The target was a GntR family transcriptional regulator from Actinomycetes.

Target sequence: MHERVAAAVRRAVASGELVRGSRLPTARELADRFGVNTNTVLRGYRQLSGEGLIELRRGRGAVVVGEADLARLNRLVDELLAEAARVGMSRGELVALLTRRS

Starting nanobody, numbered sequentially along its chain: QVQLQESGGGLVQPGGSLRLSCSASGSIFSFNDMGWYRQALGKQRELVANIFNGGLKIYIDSVKGRFTISRDNAKNMVYLQMNSLKPEDTAVYFCNAVRYDEDDPDGSTEYWGQGTQVTVSS

Predicted starting complex, target first:
């Protein structure tokens, strides 16, 4: 479920429906519509914040701060990390591989 | 007193399109979000699409890519453009609007329309 929240925000930024500075709904508002608890929405928001797409601000809620291209790159990195884990490659081995290819 | 009125329903063939409209009349104020729900015969009412005051849109998976929600805050209108309609989309479609109480974090008021029938049949 928290990935559905993150996907919705990424899509809206990619399409231009949300731009840098756009305010996101509160976790309560969004949780009510998805039928989930607010902690599930907050997990999705924290994921987006970790990707650099949004910022969680005290008293202002969540605000879009990143560009869709960076969010896309971060998703590809996450997919790469998951694949490396599945085949037993350590993060250090993956970093070394990327370094050699650059 | 707020009243929501849907329009634009009807009978359409599979693959066809309809545009639903919902107007909000009564007290003039902003809603935190507006949206569309649907209820097929014998089923529970389900969310179809919602649009929040900041512009974020959400859709259920079965309508993504086919339905587009939009709103006009100046007119207190919300729209649902429905393309590539399937028999499974047959339902009564309800407009919904929510306003949260500024002074009560648990307080909200939810408004519903009477519904408009959408029938997709060959």
């Amino acid at each position: 479920m928290h990935e559905r929240v993150a996907a919705a925000v990424r899509r809206a930024v990619a399409s231009g429906e949300l731009v840098r500075g756009s305010r996101l709904p509160t976790a309560r508002e969004l949780a009510d519509r998805f039928g989930v608890n607010t902690n599930t929405v907050l997990r999705g928001y924290r994921q987006l914040s970790g990707e650099g797409l949004i910022e969680l601000r005290r008293g202002r809620g969540a605000v879009v701060v990143g560009e869709a291209d960076l969010a896309r790159l971060n998703r590809l990195v996450d997919e790469l990390l998951a694949e490396a884990a599945r085949v037993g490659m350590s993060r250090g081995e993956l970093v070394a591989l990327l370094t050699r290819r650059s | 007193q707020v009243q929501l009125q849907e329009s634009g329903g009807g009978l359409v063939q599979p693959g066809g399109s309809l545009r639903l409209s919902c107007s909000a009349s009564g007290s003039i104020f902003s809603f935190n979000d507006m949206g569309w729900y649907r209820q097929a015969l014998g089923k529970q009412r389900e969310l179809v699409a919602n649009i929040f005051n900041g512009g974020l849109k959400i859709y259920i998976d079965s309508v993504k890519g086919r339905f587009t929600i939009s709103r006009d805050n100046a007119k207190n209108m919300v729209y649902l453009q429905m393309n590539s309609l399937k028999p499974e989309d047959t339902a009564v479609y309800f407009c919904n609007a929510v306003r949260y109480d500024e002074d009560d974090p648990d307080g909200s008021t939810e408004y519903w329309g009477q519904g408009t029938q959408v029938t997709v049949s060959s």

All structures and outcomes here came from computational predictions of the binding interface, and none was measured.

## Trial 1: N32D and L56F

With N32D in CDR1 and L56F in CDR2, the binder was predicted to engage the target less well than the starting design. Neither sequence settled into a reliable pose, so contacts could not explain the difference. The starting design remained the incumbent.

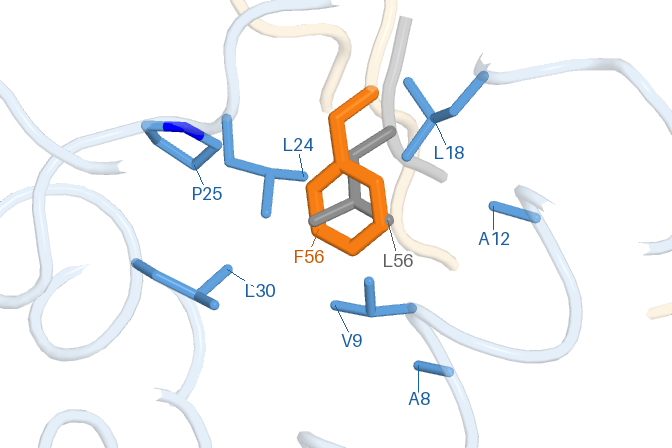
L56F beside target A8, V9, A12, L18, L24, P25 and L30, with the old side chain gray, the new one orange and target residues blue. Only one of the repeated predictions is pictured each time, with dashes for its possible hydrogen bonds; the text counts only contacts that most of the models share.

## Trial 2: L56F and S108K

Pairing L56F with S108K in CDR3 brought an improvement in predicted binding. A defined pose emerged, with binder F56 nestled against target A8, V9, A12, L18, L24, P25 and L30, while binder K108 grazed target D32. That hydrophobic patch plausibly suited a broad aromatic ring, although L56F had not sufficed alongside N32D, and neither mutation was tested alone. Both were carried forward.

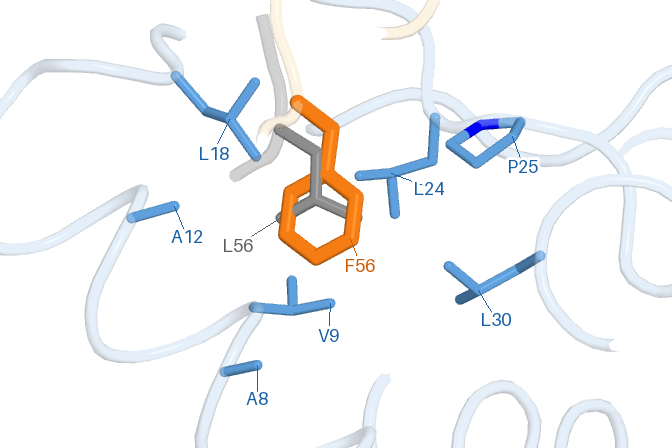
L56F with target A8, V9, A12, L18, L24, P25 and L30.

## Trial 3: Y100R and K108H

With Y100R and K108H in CDR3, the binder roughly matched the incumbent in the predictions. Binder Y100 had rested on target R28 and E29 and hydrogen-bonded to D32. Arginine kept the packing on E29 and formed salt bridges with both acids, while histidine lost the light touch of K108 on D32. Target R28 gained a salt bridge to binder D106 but lost a backbone hydrogen bond with binder P105. Gains and losses may have cancelled, and the incumbent stayed.

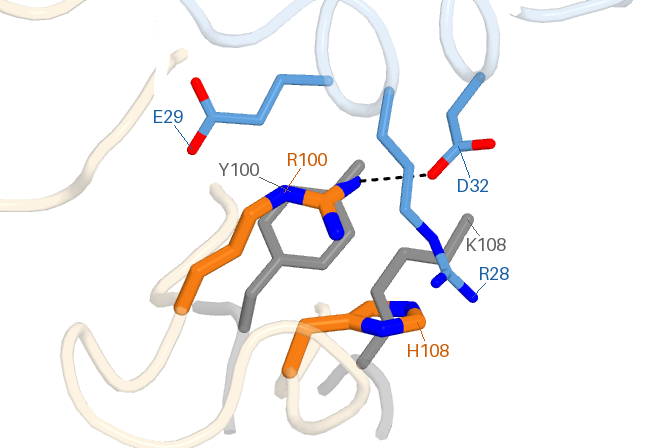
Y100R and K108H with target R28, E29 and D32.

## Trial 4: N50E

When the binder took on N50E in CDR2, its predicted engagement was severely impaired. Binder N50 had lain against target R33 and hydrogen-bonded to it, whereas the mutant had no reliable pose. Glutamate might seem a natural partner for arginine, but its extra length and charge may have fitted poorly where a compact, neutral amide had sat. N50 was retained.

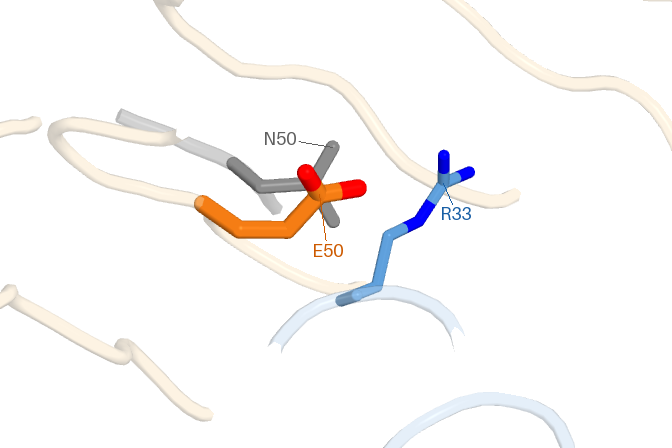
N50E with target R33.

## Trial 5: D33A

Introducing D33A in CDR1 gave a large improvement in predicted binding. Binder D33 had formed a salt bridge with target R33, which alanine only brushed. Elsewhere, binder K57 gained a backbone hydrogen bond to target E17, binder D101 gained one to target R28, and binder Y100 packed against target D32. The aspartate may have cost more to strip of water than its salt bridge repaid, or kept the loops from seating well. This variant became the incumbent.

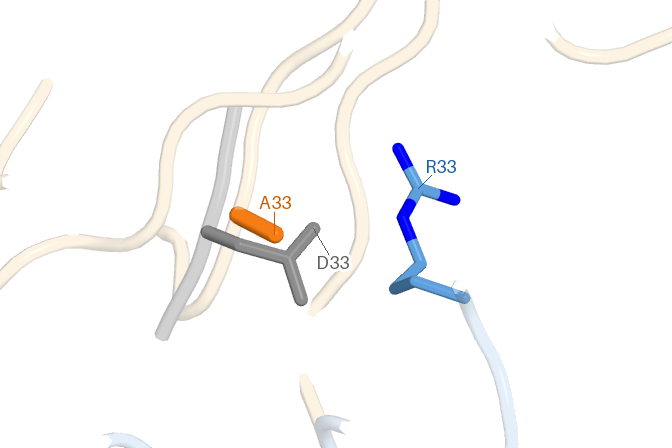
D33A with target R33.

## Trial 6: Y100Q

Carrying Y100Q, the binder underperformed the incumbent in the model. Tyrosine had covered target R28, E29 and D32 and hydrogen-bonded to D32, but glutamine merely skimmed E29. Binder D101, D104 and P105 also lost their backbone hydrogen bonds to R28. The loop probably relied on a side chain able to grip this helix, as tyrosine and arginine both had. Y100 stayed.

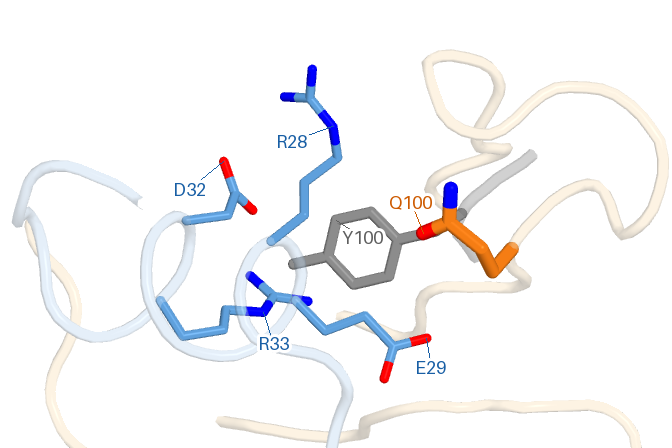
Y100Q with target R28, E29, D32 and R33.

## Trial 7: D106N

When the binder took on D106N in CDR3, its predicted engagement was preserved. Aspartate and asparagine each made only glancing contact with target R28, suggesting that the negative charge contributed little in this pose. The incumbent was unchanged.

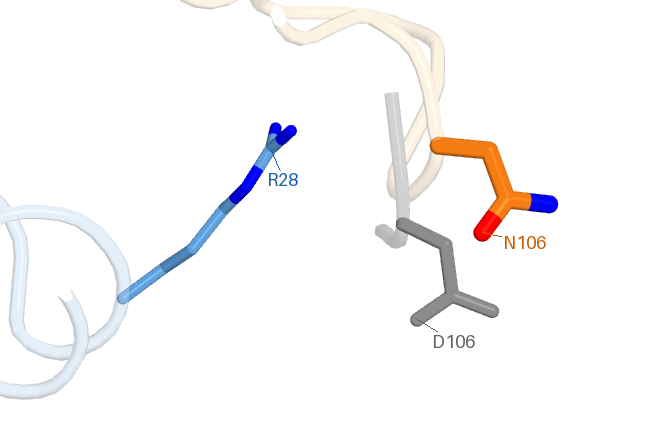
D106N with target R28.

## Trial 8: D101N

Introducing D101N in CDR3 produced essentially no change in predicted binding. The backbone hydrogen bond to target R28 survived, as might be expected of a contact that did not need the binder's carboxylate. The mutation was not adopted.

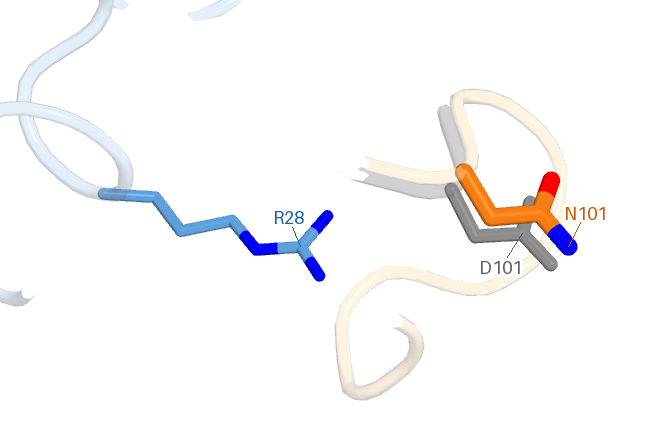
D101N with target R28.

## Trial 9: G54P and D106Q

With G54P in CDR2 and D106Q in CDR3, the binder was predicted to fall short of the incumbent. Glycine had lightly touched target L18 and R23, and proline reached only R23. Binder F56 lost its packing on target L24, and binder K57 traded its backbone hydrogen bond to target E17 for a salt bridge. Position 106 still grazed target R28, but binder K108 stopped packing on target D32. Proline may have distorted CDR2, though its effect was not isolated. Both mutations were dropped.

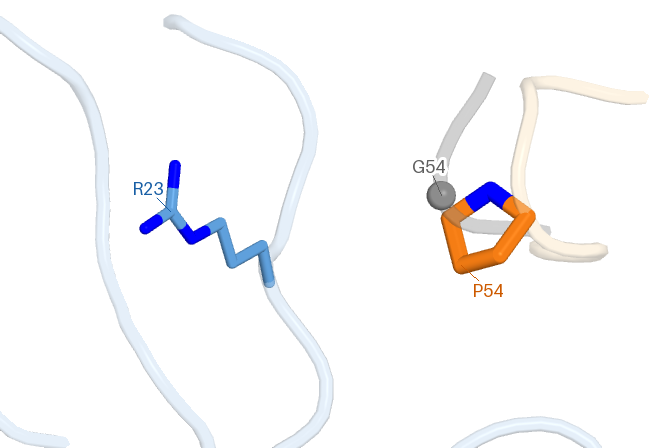
G54P with target R23.

## Trial 10: N53S and V98A

When the binder took on N53S in CDR2 and V98A in CDR3, its predicted engagement was enhanced. Asparagine had made no consistent contact, whereas serine hydrogen-bonded to target R23, on a strand. Alanine at 98 touched target R33 more lightly than valine had, while binder A33 now packed against that arginine. Framework D61 gained a salt bridge with target R4, and binder K108 lost packing on target D32. Smaller side chains may have allowed closer seating, but the credit could not be divided. The pair entered the incumbent.

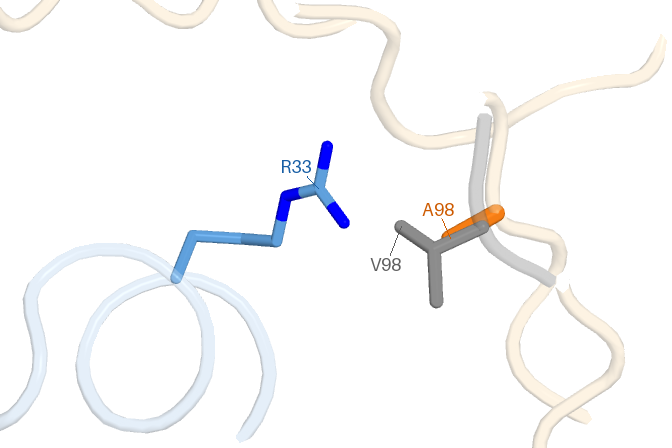
V98A with target R33.

## Trial 11: N50E and F52S

Introducing N50E and F52S in CDR2 led to a large loss of predicted binding. Binder N50 had hydrogen-bonded to target R33, and binder F52 had packed against target P25, E29, L30 and R33. The variant had no dependable pose. Serine removed a broad nonpolar surface, but N50E alone had already disrupted an earlier incumbent, so the cost of F52S remained unknown. Neither was kept.

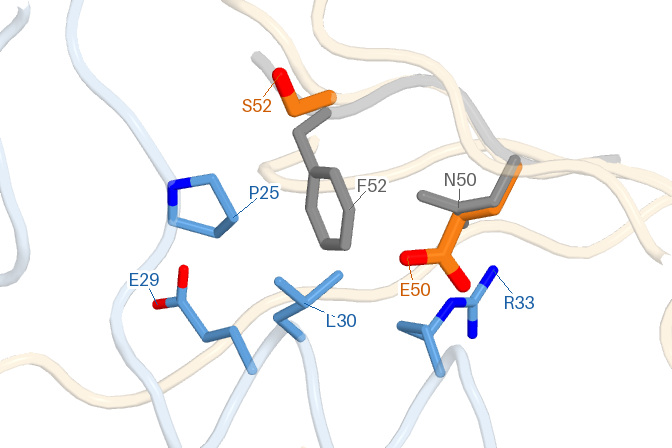
F52S and N50E, laid onto the earlier design's pose, with target P25, E29, L30 and R33.

## Trial 12: N32H and M34D

With N32H and M34D in CDR1, the binder was computed to be about level with the incumbent. Histidine lay against target E29 as asparagine had, and aspartate lost methionine's faint contact with target R33. That arginine gained a hydrogen bond from binder Y100 and lost its salt bridge with binder E110, possibly an even exchange. The incumbent stood.

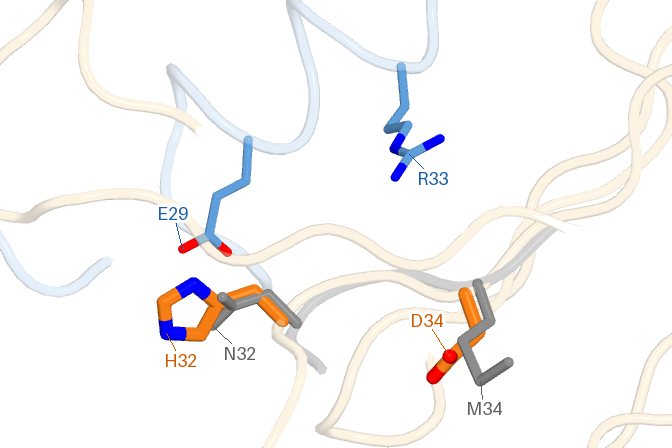
N32H and M34D with target E29 and R33.

## Trial 13: G54R and G107I

When the binder took on G54R in CDR2 and G107I in CDR3, its predicted engagement was greatly impaired. Binder G54 had skimmed target L18, S22 and R23, whereas arginine pressed against R23, bringing two positive charges together. Isoleucine lost the light contact of binder G107 with target R28. Binder F56 came off target L24, and binder D101 and D104 lost their backbone hydrogen bonds to R28. Repulsion and reduced loop flexibility could both have contributed. The glycines were retained.

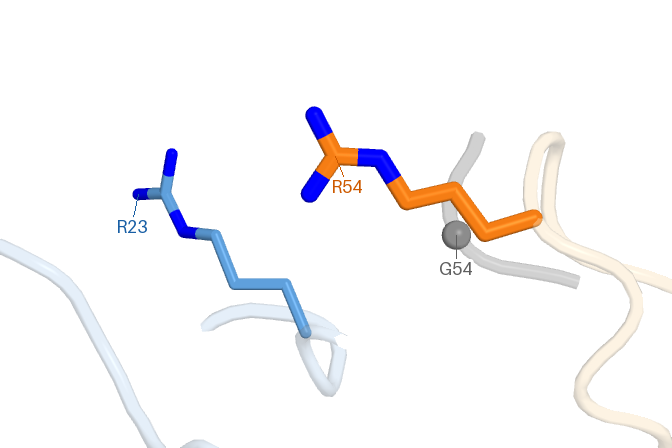
G54R with target R23.

## Trial 14: F29S

Introducing F29S in CDR1 left predicted binding about the same. Neither side chain made lasting contact with the target, which probably explained why so large a change in size mattered so little. The incumbent was kept.

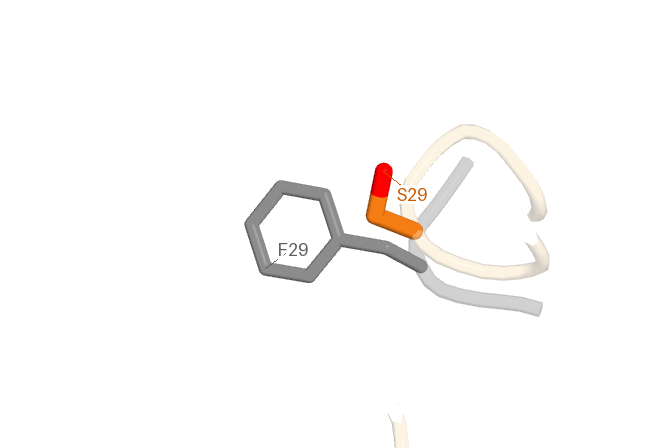
F29S, with no target residue near enough to draw.

## Trial 15: N32F and P105L

With N32F in CDR1 and P105L in CDR3, the binder trailed the incumbent in the predictions. Phenylalanine lost the packing on target E29 that asparagine and histidine had both provided, and neighbouring binder A33 no longer packed on target R33. Leucine preserved proline's backbone hydrogen bond to target R28. The lost contacts pointed toward CDR1, although removing proline could also have loosened CDR3. Neither mutation was carried forward.

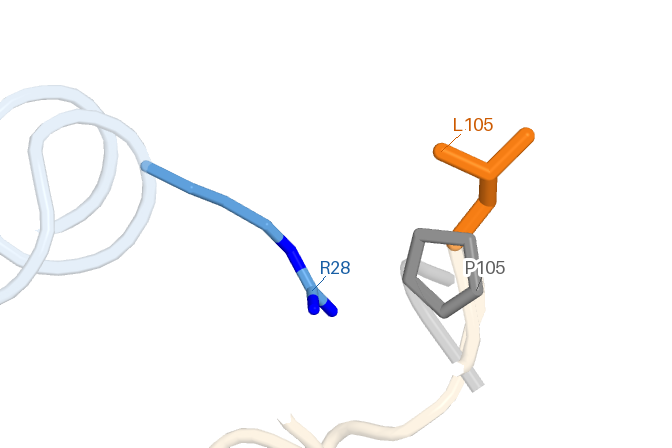
P105L with target R28.

## Trial 16: F52Y

When the binder took on F52Y, its predicted engagement was impaired. Tyrosine kept the ring's packing on target P25, E29, L30 and R33 and added a hydrogen bond to the backbone of E29. However, binder A33 lost its packing on R33. Accommodating the hydroxyl may have shifted a snug fit at a greater cost than the new bond repaid. F52 stayed.

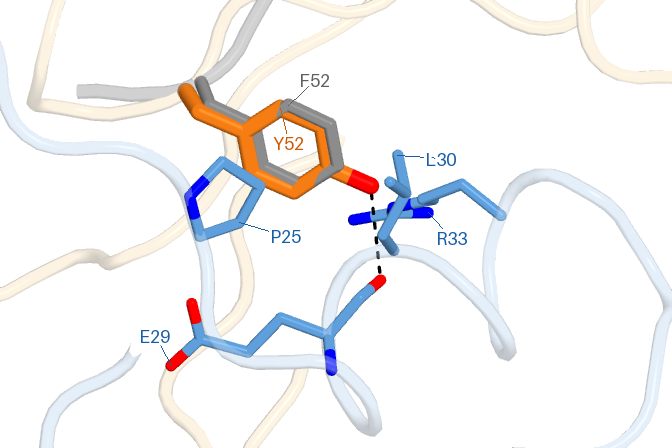
F52Y with target P25, E29, L30 and R33.

## Trial 17: I58S and G107S

Introducing I58S in CDR2 and G107S in CDR3 resulted in a loss of predicted binding. Isoleucine had packed against target L30, R33 and F34, and serine reached only F34. At 107, a passing contact with target R28 became a backbone hydrogen bond, while binder E110 lost its salt bridge to target R33. Reduced hydrophobic packing was a plausible cause, though not separately tested. Both mutations were discarded.

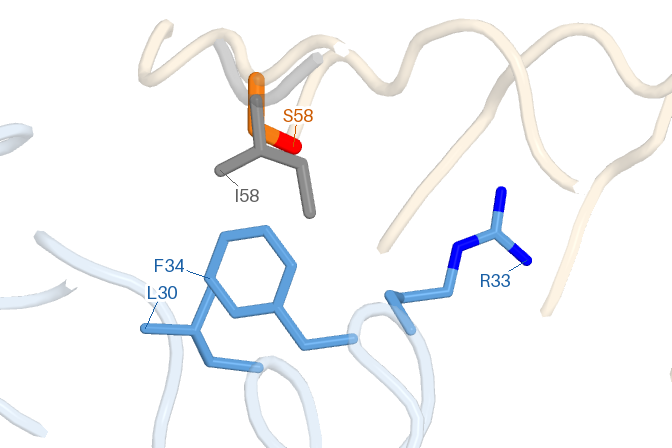
I58S with target L30, R33 and F34.

## Trial 18: G54S and D106R

With G54S and D106R in place, the binder was predicted to underperform the incumbent. Glycine had brushed target L18, S22 and R23, and serine brushed E17, L18, R23 and P25. Arginine at 106 grazed target R28, as aspartate had. These faint contacts did not explain the decline, though a need for glycine in CDR2 or a positive charge near R28 might have. The incumbent held.

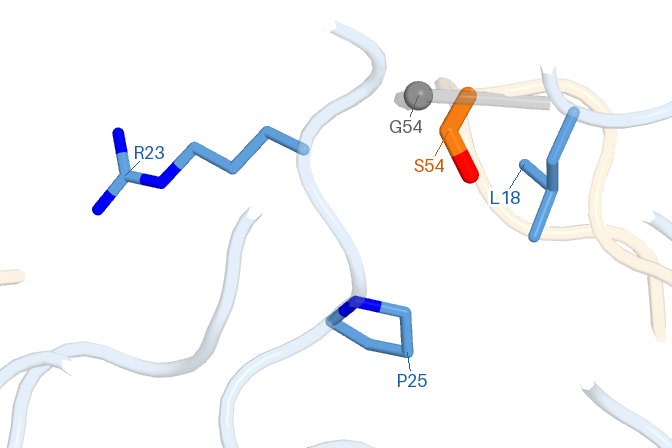
G54S with target L18, R23 and P25.

## Trial 19: D101H

When the binder took on D101H, its predicted engagement was preserved. Histidine kept the backbone hydrogen bond to target R28, as aspartate and asparagine had, again suggesting that the side chain mattered little. The mutation was not adopted.

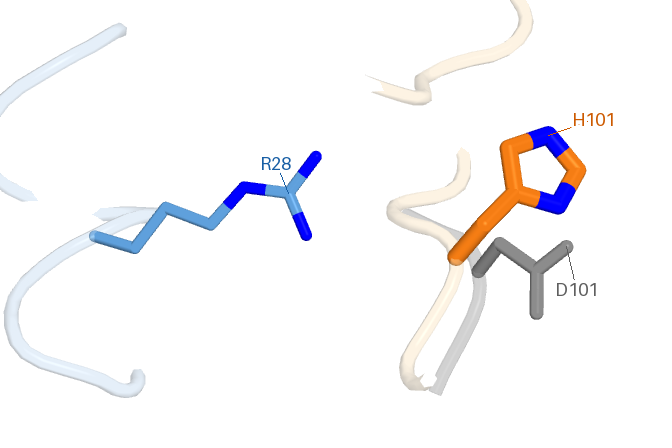
D101H with target R28.

## The final design

The best design was the incumbent from trial 10, carrying D33A, N53S, L56F, V98A and S108K. It was predicted to bind far better than the start, with moderate confidence in the modelled interface.

Final sequence: QVQLQESGGGLVQPGGSLRLSCSASGSIFSFNAMGWYRQALGKQRELVANIFSGGFKIYIDSVKGRFTISRDNAKNMVYLQMNSLKPEDTAVYFCNAARYDEDDPDGKTEYWGQGTQVTVSS

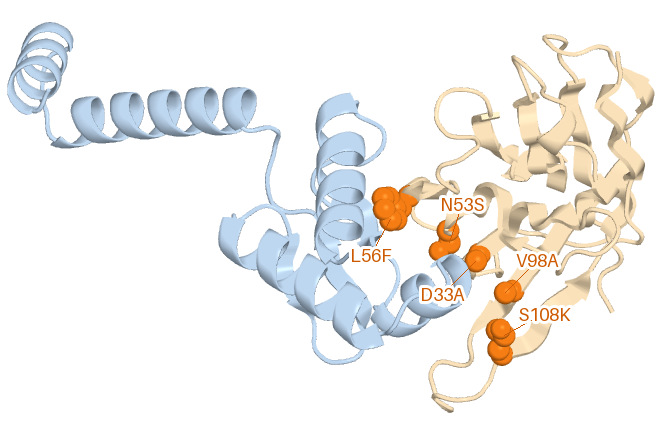
The whole final complex, with the target pale blue, the binder pale orange and side chains that differ from the start as orange spheres.

## What the predictions favored

The predictions favored a hydrophobic CDR2: binder F56 in the patch around target A8, V9, A12, L18 and L24, F52 over target P25, E29 and L30, and I58 against target L30 and F34. Polar contacts bordered this core, joining binder S53 to target R23, K57 to target E17, and D61 to target R4.

Target R33 was best served by mostly neutral neighbours. Binder Y37, N50 and N96 hydrogen-bonded to it, a small A33 packed against it with A98 nearby, and E110 supplied a salt bridge. Along the same target helix, binder N32 rested on E29, Y100 spanned R28, E29 and D32, and K108 paired with D32. Binder D101, D104 and P105 held target R28 through backbone hydrogen bonds, and position 101 tolerated different side chains.

The clearest things to avoid were aspartate at binder position 33, glutamate at 50, tyrosine at 52 and glutamine at 100. Shrinking I58, placing phenylalanine at 32 and replacing G54 also looked unfavorable, though each was tested only in pairs. Overall, the predictions favored close packing and well-seated loops over an extra salt bridge or hydrogen bond gained at their expense.